Substitutions in a minibinder against a Nudix hydrolase domain

A proline, its side chain closed into a ring with its own backbone, follows a leucine and a tryptophan in a loop of the target, a Nudix hydrolase domain-containing protein from Pentapetalae. The binder is a 63-residue minibinder with two helices. All structures and effects on binding described here are computed predictions, not laboratory measurements.

Target sequence: MACLVARTGRELQRYNMGRRQVVGCIPYRYKNGRDGAISDELEVLVITSQKGNAFMFPKGGWELDESVEEAASRESLEEAGVVGNVECELGKWSFMSKSQETYYEGYMFPLFVKEQLDLWPEKNVRRRIWMSAAKAREACQHWWMKEALDILVERLTSAQKQEEENALACSLS

Starting binder: SQEMREHKRRLIERILRWQQRILGRLQAIYAASTSGADKAEIQEQIDITKRIISELKELLSML

The two are predicted to dock like this:
């Protein structure tokens, strides 16, 4: 039945050279602000697969009449019930389905969470769980999502360091 | 904020249009089906889709 519903919507999804285009987000927050180390304060939001036996980040097909950032925002709201700011792309990954006859291109984006909704479209079919980045990396099913998470952690660590350097320079003037 | 409210509205409306299209397709498949077992499975998906649509309309009303 899930295959039937997905097939019903496929005519509105993007393909590039036969590859289905998929867009996802890593929703993130700082549990105590940004005063401590990223490893201690950074949390990311994972969701369960529809069968409930795997953890992943929100993702779905990129639709014809939306930008990639709109798709990232939409999938995060639809699957995880979060809204926020989509930031610069983490990367693009190419992978094949189990059948090796369906190719995918996946784009992953950070989403800095501004709001969590108590009611959202997939609330009754998926659970959402805030985890440390380390726990999420271990739990996440897909290798390319683990790579996207690594890039996010590195980017946020570098940004925190730059902000600390800028603030110090300002206070010394 | 007004900008955040409009952002949510656009996202929810897009999801709603998608779900309404799916519902229409499921209802057409249901009407064309001759198998009672197939009809029961399709009806379950129709019920789930209608629930999602109702939840989306509720979200919109809260904006």
């Amino acid at each position: 039945m899930a295959c039937l519903v997905a097939r019903t919507g496929r005519e509105l999804q993007r393909y590039n050279m036969g590859r289905r285009q998929v867009v996802g987000c890593i929703p993130y927050r700082y549990k105590n602000g940004r005063d401590g180390a990223i490893s201690d304060e950074l949390e990311v939001l994972v969701i369960t697969s529809q069968k409930g036996n795997a953890f992943m980040f929100p993702k779905g097909g990129w639709e014809l009449d939306e930008s990639v950032e709109e798709a990232a925002s939409r999938e995060s709201l639809e699957e995880a019930g979060v809204v926020g700011n989509v930031e610069c792309e983490l990367g693009k990954w190419s992978f094949m389905s189990k059948s090796q006859e369906t190719y995918y291109e996946g784009y992953m984006f950070p989403l800095f969470v501004k709001e969590q909704l108590d009611l959202w479209p997939e609330k009754n079919v998926r659970r959402r769980i805030w985890m440390s980045a380390a726990k999420a990396r271990e739990a996440c099913q897909h290798w390319w999502m683990k790579e996207a998470l690594d890039i996010l952690v590195e980017r946020l660590t570098s940004a925190q360091k730059q902000e600390e350097e800028n603030a110090l320079a300002c206070s010394l003037s | 904020s007004q900008e955040m409210r409009e952002h949510k509205r656009r996202l929810i409306e897009r999801i709603l249009r998608w779900q309404q299209r799916i519902l229409g397709r499921l209802q057409a498949i249901y009407a064309a089906s001759t198998s009672g077992a197939d009809k029961a499975e399709i009806q379950e998906q129709i019920d789930i889709t209608k629930r999602i649509i109702s939840e989306l309309k509720e979200l919109l009303s809260m904006l």

Each variant is made from, and compared with, the working design, meaning the best so far. At first this is the starting binder, which cannot be placed reliably on the target. Substitutions always refer to the binder.

Say we engineer Leu11Ser into the binder. Gain, loss, or no real change in binding? Prediction: loss. Serine takes a large nonpolar side chain out of helix 1 and suits a helix less well. Either might matter, but neither design has a dependable pose to consult.

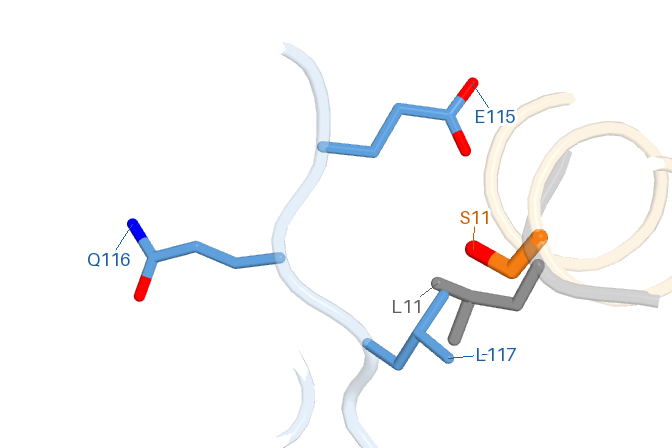
Leu11Ser near target Glu115 and Leu117, with the old binder laid onto the new pose, the old side chain gray, the new one orange and target residues blue. In every panel, a dashed line is a polar contact in that particular model; only those that persist from model to model count as bonds in the text.

Does Leu59Phe tend to improve or spoil binding to the target? Prediction: it tends to spoil it. This position, late in helix 2, stays nonpolar but receives a bulky ring. Shape may be the trouble, though placement remains too uncertain to tell.

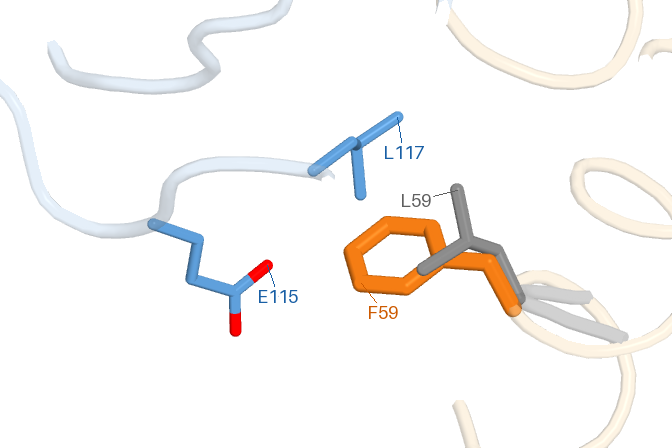
Leu59Phe near target Glu115 and Leu117, with the old binder laid onto the new pose.

Weaker or stronger: the binder with Leu59Val? Prediction: weaker. Again there are no trustworthy contacts. Since both a larger and a smaller nonpolar residue fare worse, position 59 seems to prefer leucine's shape or its readiness to form a helix.

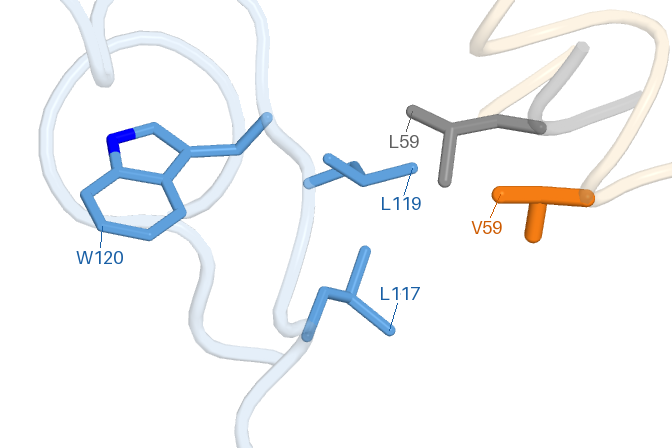
Leu59Val with target Leu117, Leu119 and Trp120.

Is Ile15Leu harmful or helpful? Prediction: harmful, apparently. The substitution merely moves a branch along a helix 1 side chain. That suggests a shape-sensitive position, although no settled pose confirms it.

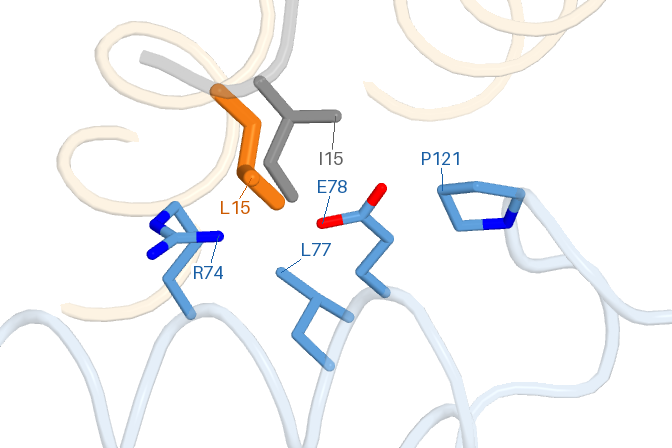
Ile15Leu with target Arg74, Leu77, Glu78 and Pro121.

How is binding affected by Met4Ile/Ile12Arg/Ile42Met? Prediction: negatively. Each helix exchanges one nonpolar residue for another, and helix 1 also gains a positive charge. The binder's position is unresolved, and no single substitution can be blamed.

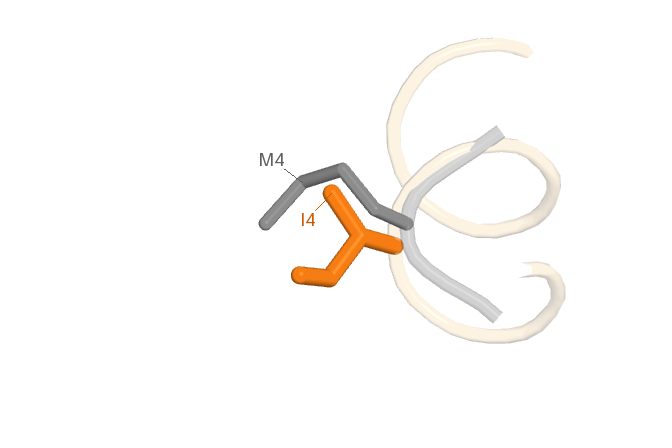
Met4Ile, with the old binder laid onto the new pose and no target residue close enough to draw.

Say whether Met4Leu/Arg14Gln/Leu56Phe raises binding. Prediction: it doesn't; it lowers it. Helix 1 loses a flexible methionine and a positive charge, while helix 2 gains an aromatic ring. There are no reliable contacts to explain the decline.

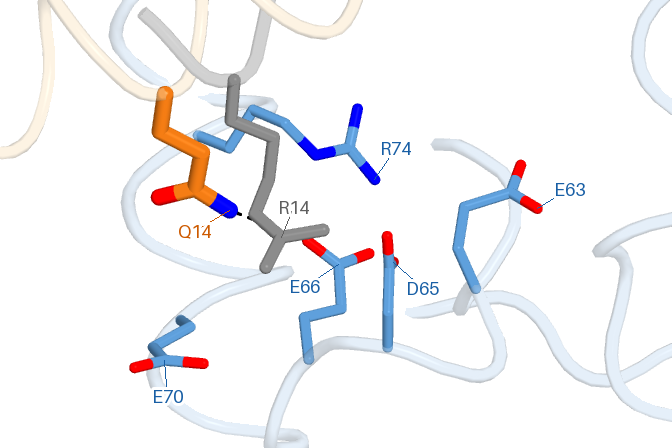
Arg14Gln with target Glu63, Asp65, Glu66 and Glu70.

Say we introduce Glu58Gln. Gain, loss, or no real change? Prediction: no real change. This variant can be placed, with Gln58 of helix 2 resting against target Leu119. Removing the charge brings no clear advantage, however, so the starting binder remains the working design.

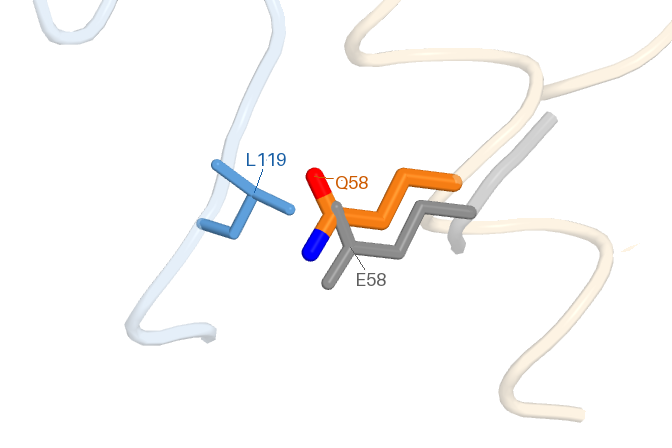
Glu58Gln with target Leu119.

Would Ile12Glu tend to improve binding or spoil it? Prediction: it tends to spoil it. Both variants that put a charge at this helix 1 position fare worse, so it may prefer a nonpolar residue, but neither yields a credible pose.

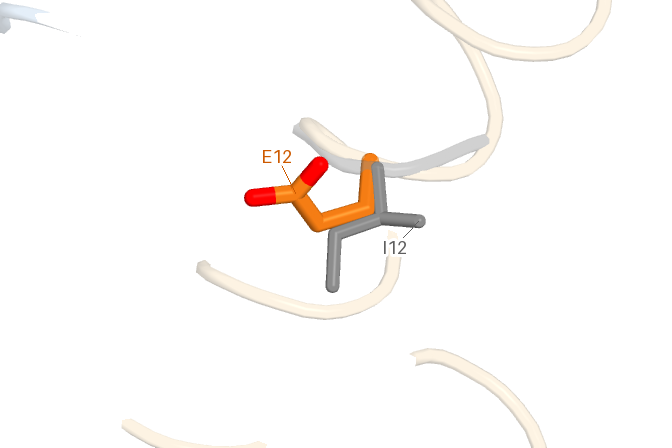
Ile12Glu, with the old binder laid onto the new pose and no target residue within drawing range.

Weaker or stronger: the binder with Arg21Met? Prediction: stronger. The previously unplaced binder now takes a definite position, with Met21 of helix 1 against target Leu12. In this setting, where binder Trp18 also touches Leu12, methionine plausibly extends a small nonpolar cluster. This variant becomes the working design.

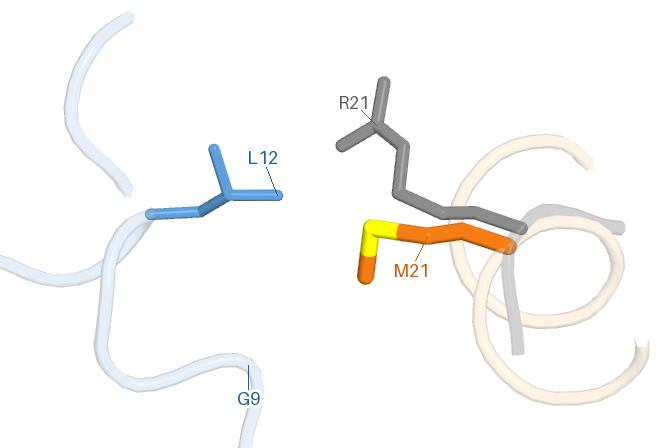
Arg21Met with target Gly9 and Leu12.

Is Met4Asp/Trp18Met/Ile48Glu harmful or helpful? Prediction: very harmful, apparently. In the working design, Met4 lies against target Val83 and Lys114, and Trp18 covers target Gly9, Leu12, Gln13 and Glu63. Ile48, in helix 2, has no lasting target contact. The variant loses its defined pose, perhaps because two helix 1 packing sites are disturbed at once, though Ile48Glu may contribute.

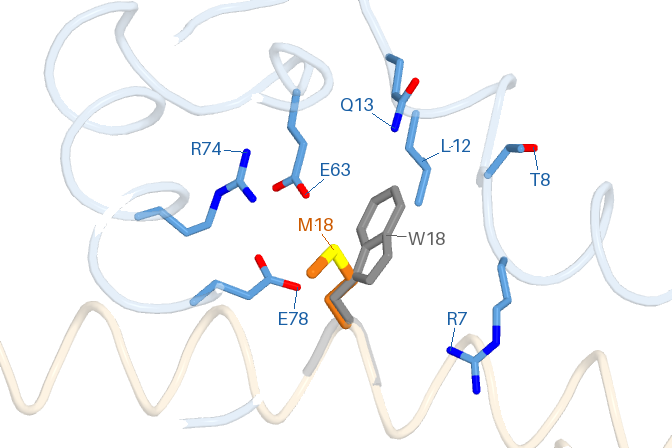
Trp18Met near target Leu12, Gln13 and Glu63, with the variant laid onto the earlier design's pose.

How is binding affected by Ile29Leu/Glu41Asp/Leu59Ser? Prediction: negatively, by a wide margin. Of the three original residues, only Leu59 consistently meets the target, at Leu119. The variant can no longer be placed with confidence. A small polar serine would poorly replace that leucine pairing, making it a likely but unproven cause.

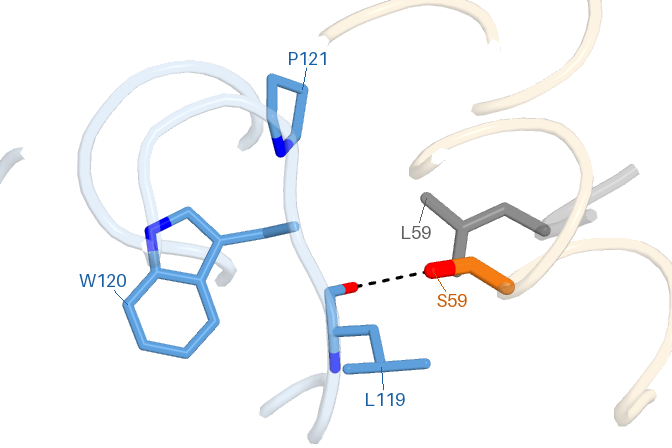
Leu59Ser with target Leu119, Trp120 and Pro121.

Say whether Ile29Met raises binding. Prediction: it doesn't; it lowers it. Ile29, in helix 1, has no regular partner on the target, yet methionine leaves the pose uncertain. The contacts do not explain this result.

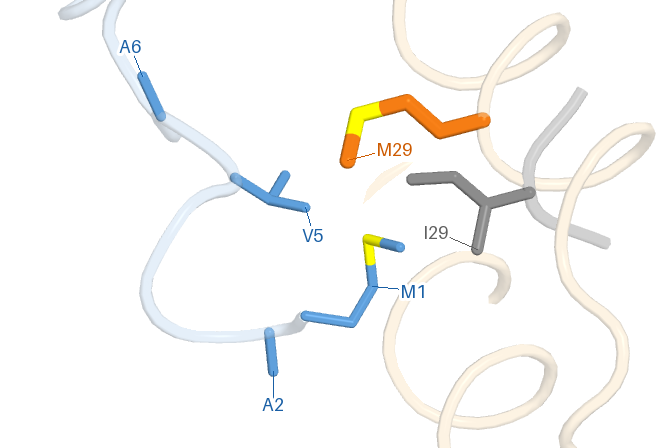
Ile29Met with target Met1, Ala2, Val5 and Ala6.

Say we build in Leu11Asn/Trp18Asn/Gln45Tyr. Gain, loss, or no real change? Prediction: a large loss. Beforehand, Leu11 sits against Ser73, Arg74 and Leu77 of a target helix, Trp18 covers the patch around target Leu12, and Gln45 only grazes target Cys3. Afterwards no dependable pose remains. Two short, polar asparagines probably give up much of that packing and may also destabilize helix 1.

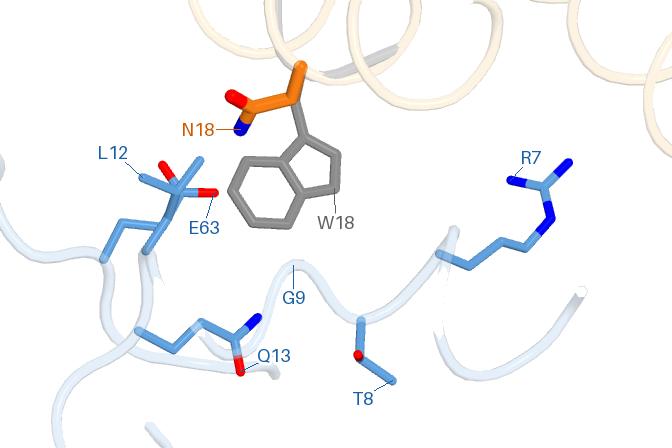
Trp18Asn near target Gly9, Leu12, Gln13 and Glu63, with the variant laid onto the earlier design's pose.

Does Glu55Ile tend to improve or spoil binding? Prediction: it tends to improve it greatly. Glu55, in helix 2, touches target Leu119 and hydrogen-bonds to target Asn124. Isoleucine gives up that bond but lies across target Leu119, Trp120 and Pro121. Covering this nonpolar loop with hydrocarbon is probably more favorable than holding a charge beside it.

Elsewhere, binder Asp38 gains contact with target Met1, while binder Arg14 loses its salt bridge to target Asp65 and binder Ile15 leaves target Pro121. Glu55Ile joins Arg21Met in the working design.

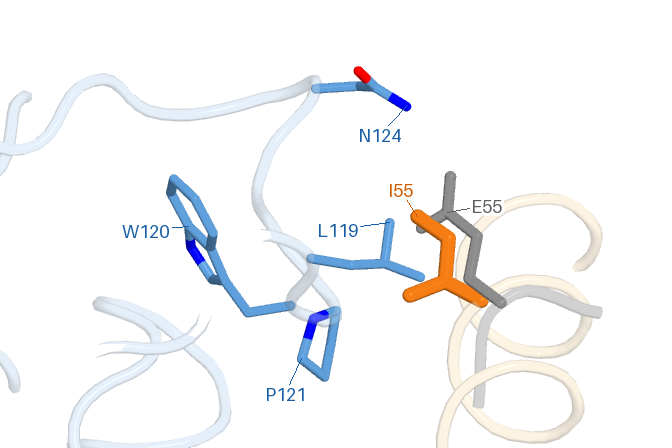
Glu55Ile with target Leu119, Trp120, Pro121 and Asn124.

Weaker or stronger: the binder with Trp18Arg/Met21Arg/Ile22Arg? Prediction: stronger. The pose shifts, and helix 1 trades packing around target Leu12 for charge pairing. Arg18 forms salt bridges with target Glu63 and Glu75 and a hydrogen bond to the backbone of target Gly61, despite lying against the like-charged target Arg74. Arg21 also pairs with Glu63, while position 22 loses target Thr8 and finds no stable partner. Binder Arg14 switches from target Glu63 to Asp65, and binder Leu59 reaches target Pro121. Binder Arg25 and Asp38 let go of target Glu11 and Met1, respectively.

Position 21 thus returns to its starting residue, which suggests that its preference depends on its neighbors. Arginine's reach and charge may explain why Trp18 is replaceable here, unlike in the methionine and asparagine variants, but no variant changes position 18 alone. All three substitutions enter the working design.

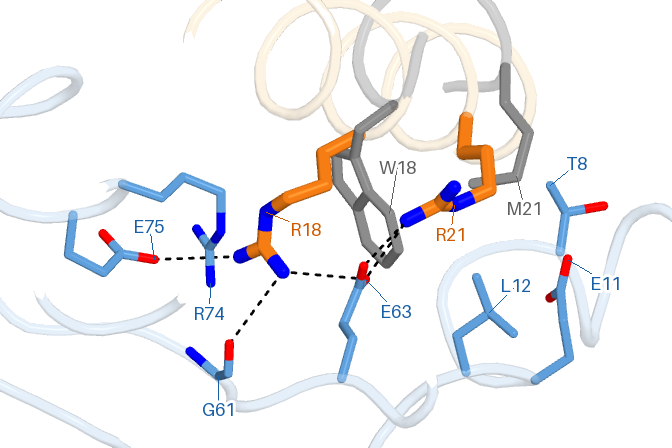
Trp18Arg and Met21Arg with target Leu12, Gly61, Glu63, Arg74 and Glu75.

Is Arg25Asp harmful or helpful? Prediction: neither, apparently. Arg25 only brushes target Gly9, and aspartate just skims target Thr8 and Gly9, while binder Arg21 picks up contact with target Leu12. This helix 1 position seems too peripheral for a charge reversal to matter. The working design keeps Arg25.

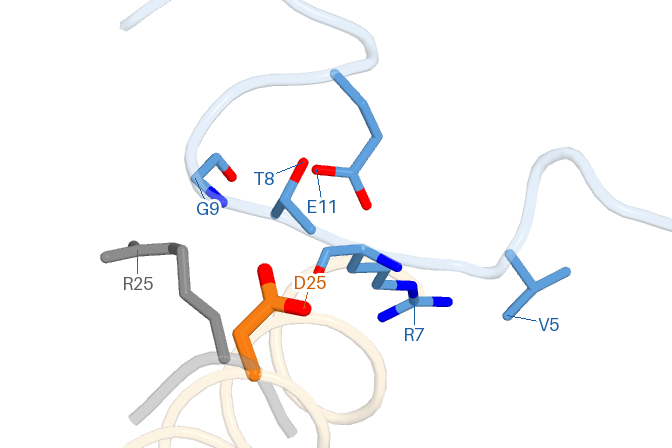
Arg25Asp with target Thr8, Gly9 and Glu11.

How is binding affected by Leu56His? Prediction: very negatively. Both side chains meet target Pro121 from helix 2, but with histidine the pose shifts. Binder Met4 moves from target Val83 to Lys114, and binder Arg14 exchanges its salt bridge with target Asp65 for one with Glu70. A flat, polar ring probably fits the proline less well than leucine does, even though contact persists. Leu56 stays.

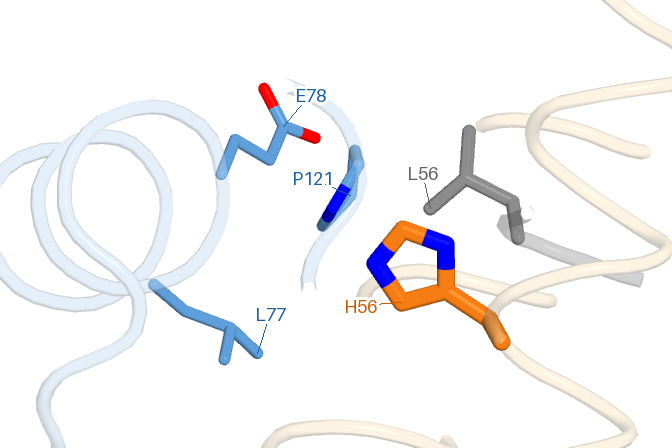
Leu56His with target Leu77, Glu78 and Pro121.

The best design overall differs from the start by Trp18Arg/Ile22Arg/Glu55Ile. It is predicted to bind far better, and its interface is modelled with confidence.

Final binder: SQEMREHKRRLIERILRRQQRRLGRLQAIYAASTSGADKAEIQEQIDITKRIISILKELLSML

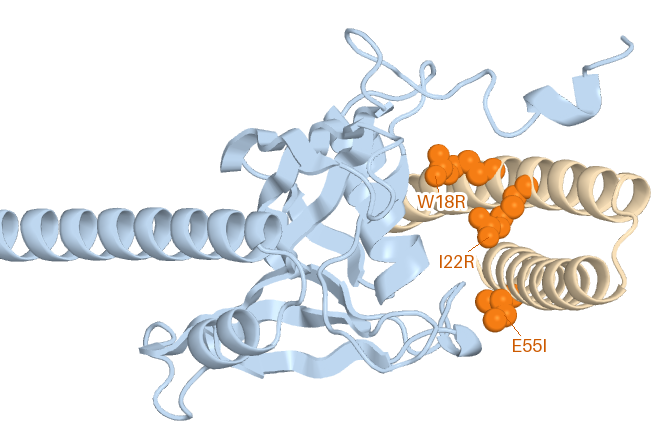
The whole final complex, with the target pale blue, the binder pale orange and side chains that differ from the start as orange spheres.

Against this target, the predictions favor aliphatic side chains over the loop from Leu119 to Pro121. Binder Ile52, Ile55, Leu56 and Leu59 all meet the proline, and Ile55 is the clearest single gain. Helix 1 adds nonpolar packing through Met4 on target Val83 and through Leu11 and Ile15 around target Arg74 and Leu77.

For the target's acidic residues, they favor long, positively charged side chains: binder Arg14 for Asp65 and Glu66, binder Arg18 for Glu63 and Glu75, binder Arg21 for Glu63, and binder Lys8 for Glu115. Binder Gln19 adds a hydrogen bond to target Glu78. These pairings appear in the final model, but their separate worth is untested.

The predictions tolerate aspartate at binder position 25 and glutamine at 58. They argue against glutamate at 12 or 55, methionine at 29, polar residues at 11, 56 and probably 59, and even nonpolar changes of shape at 15 and 59.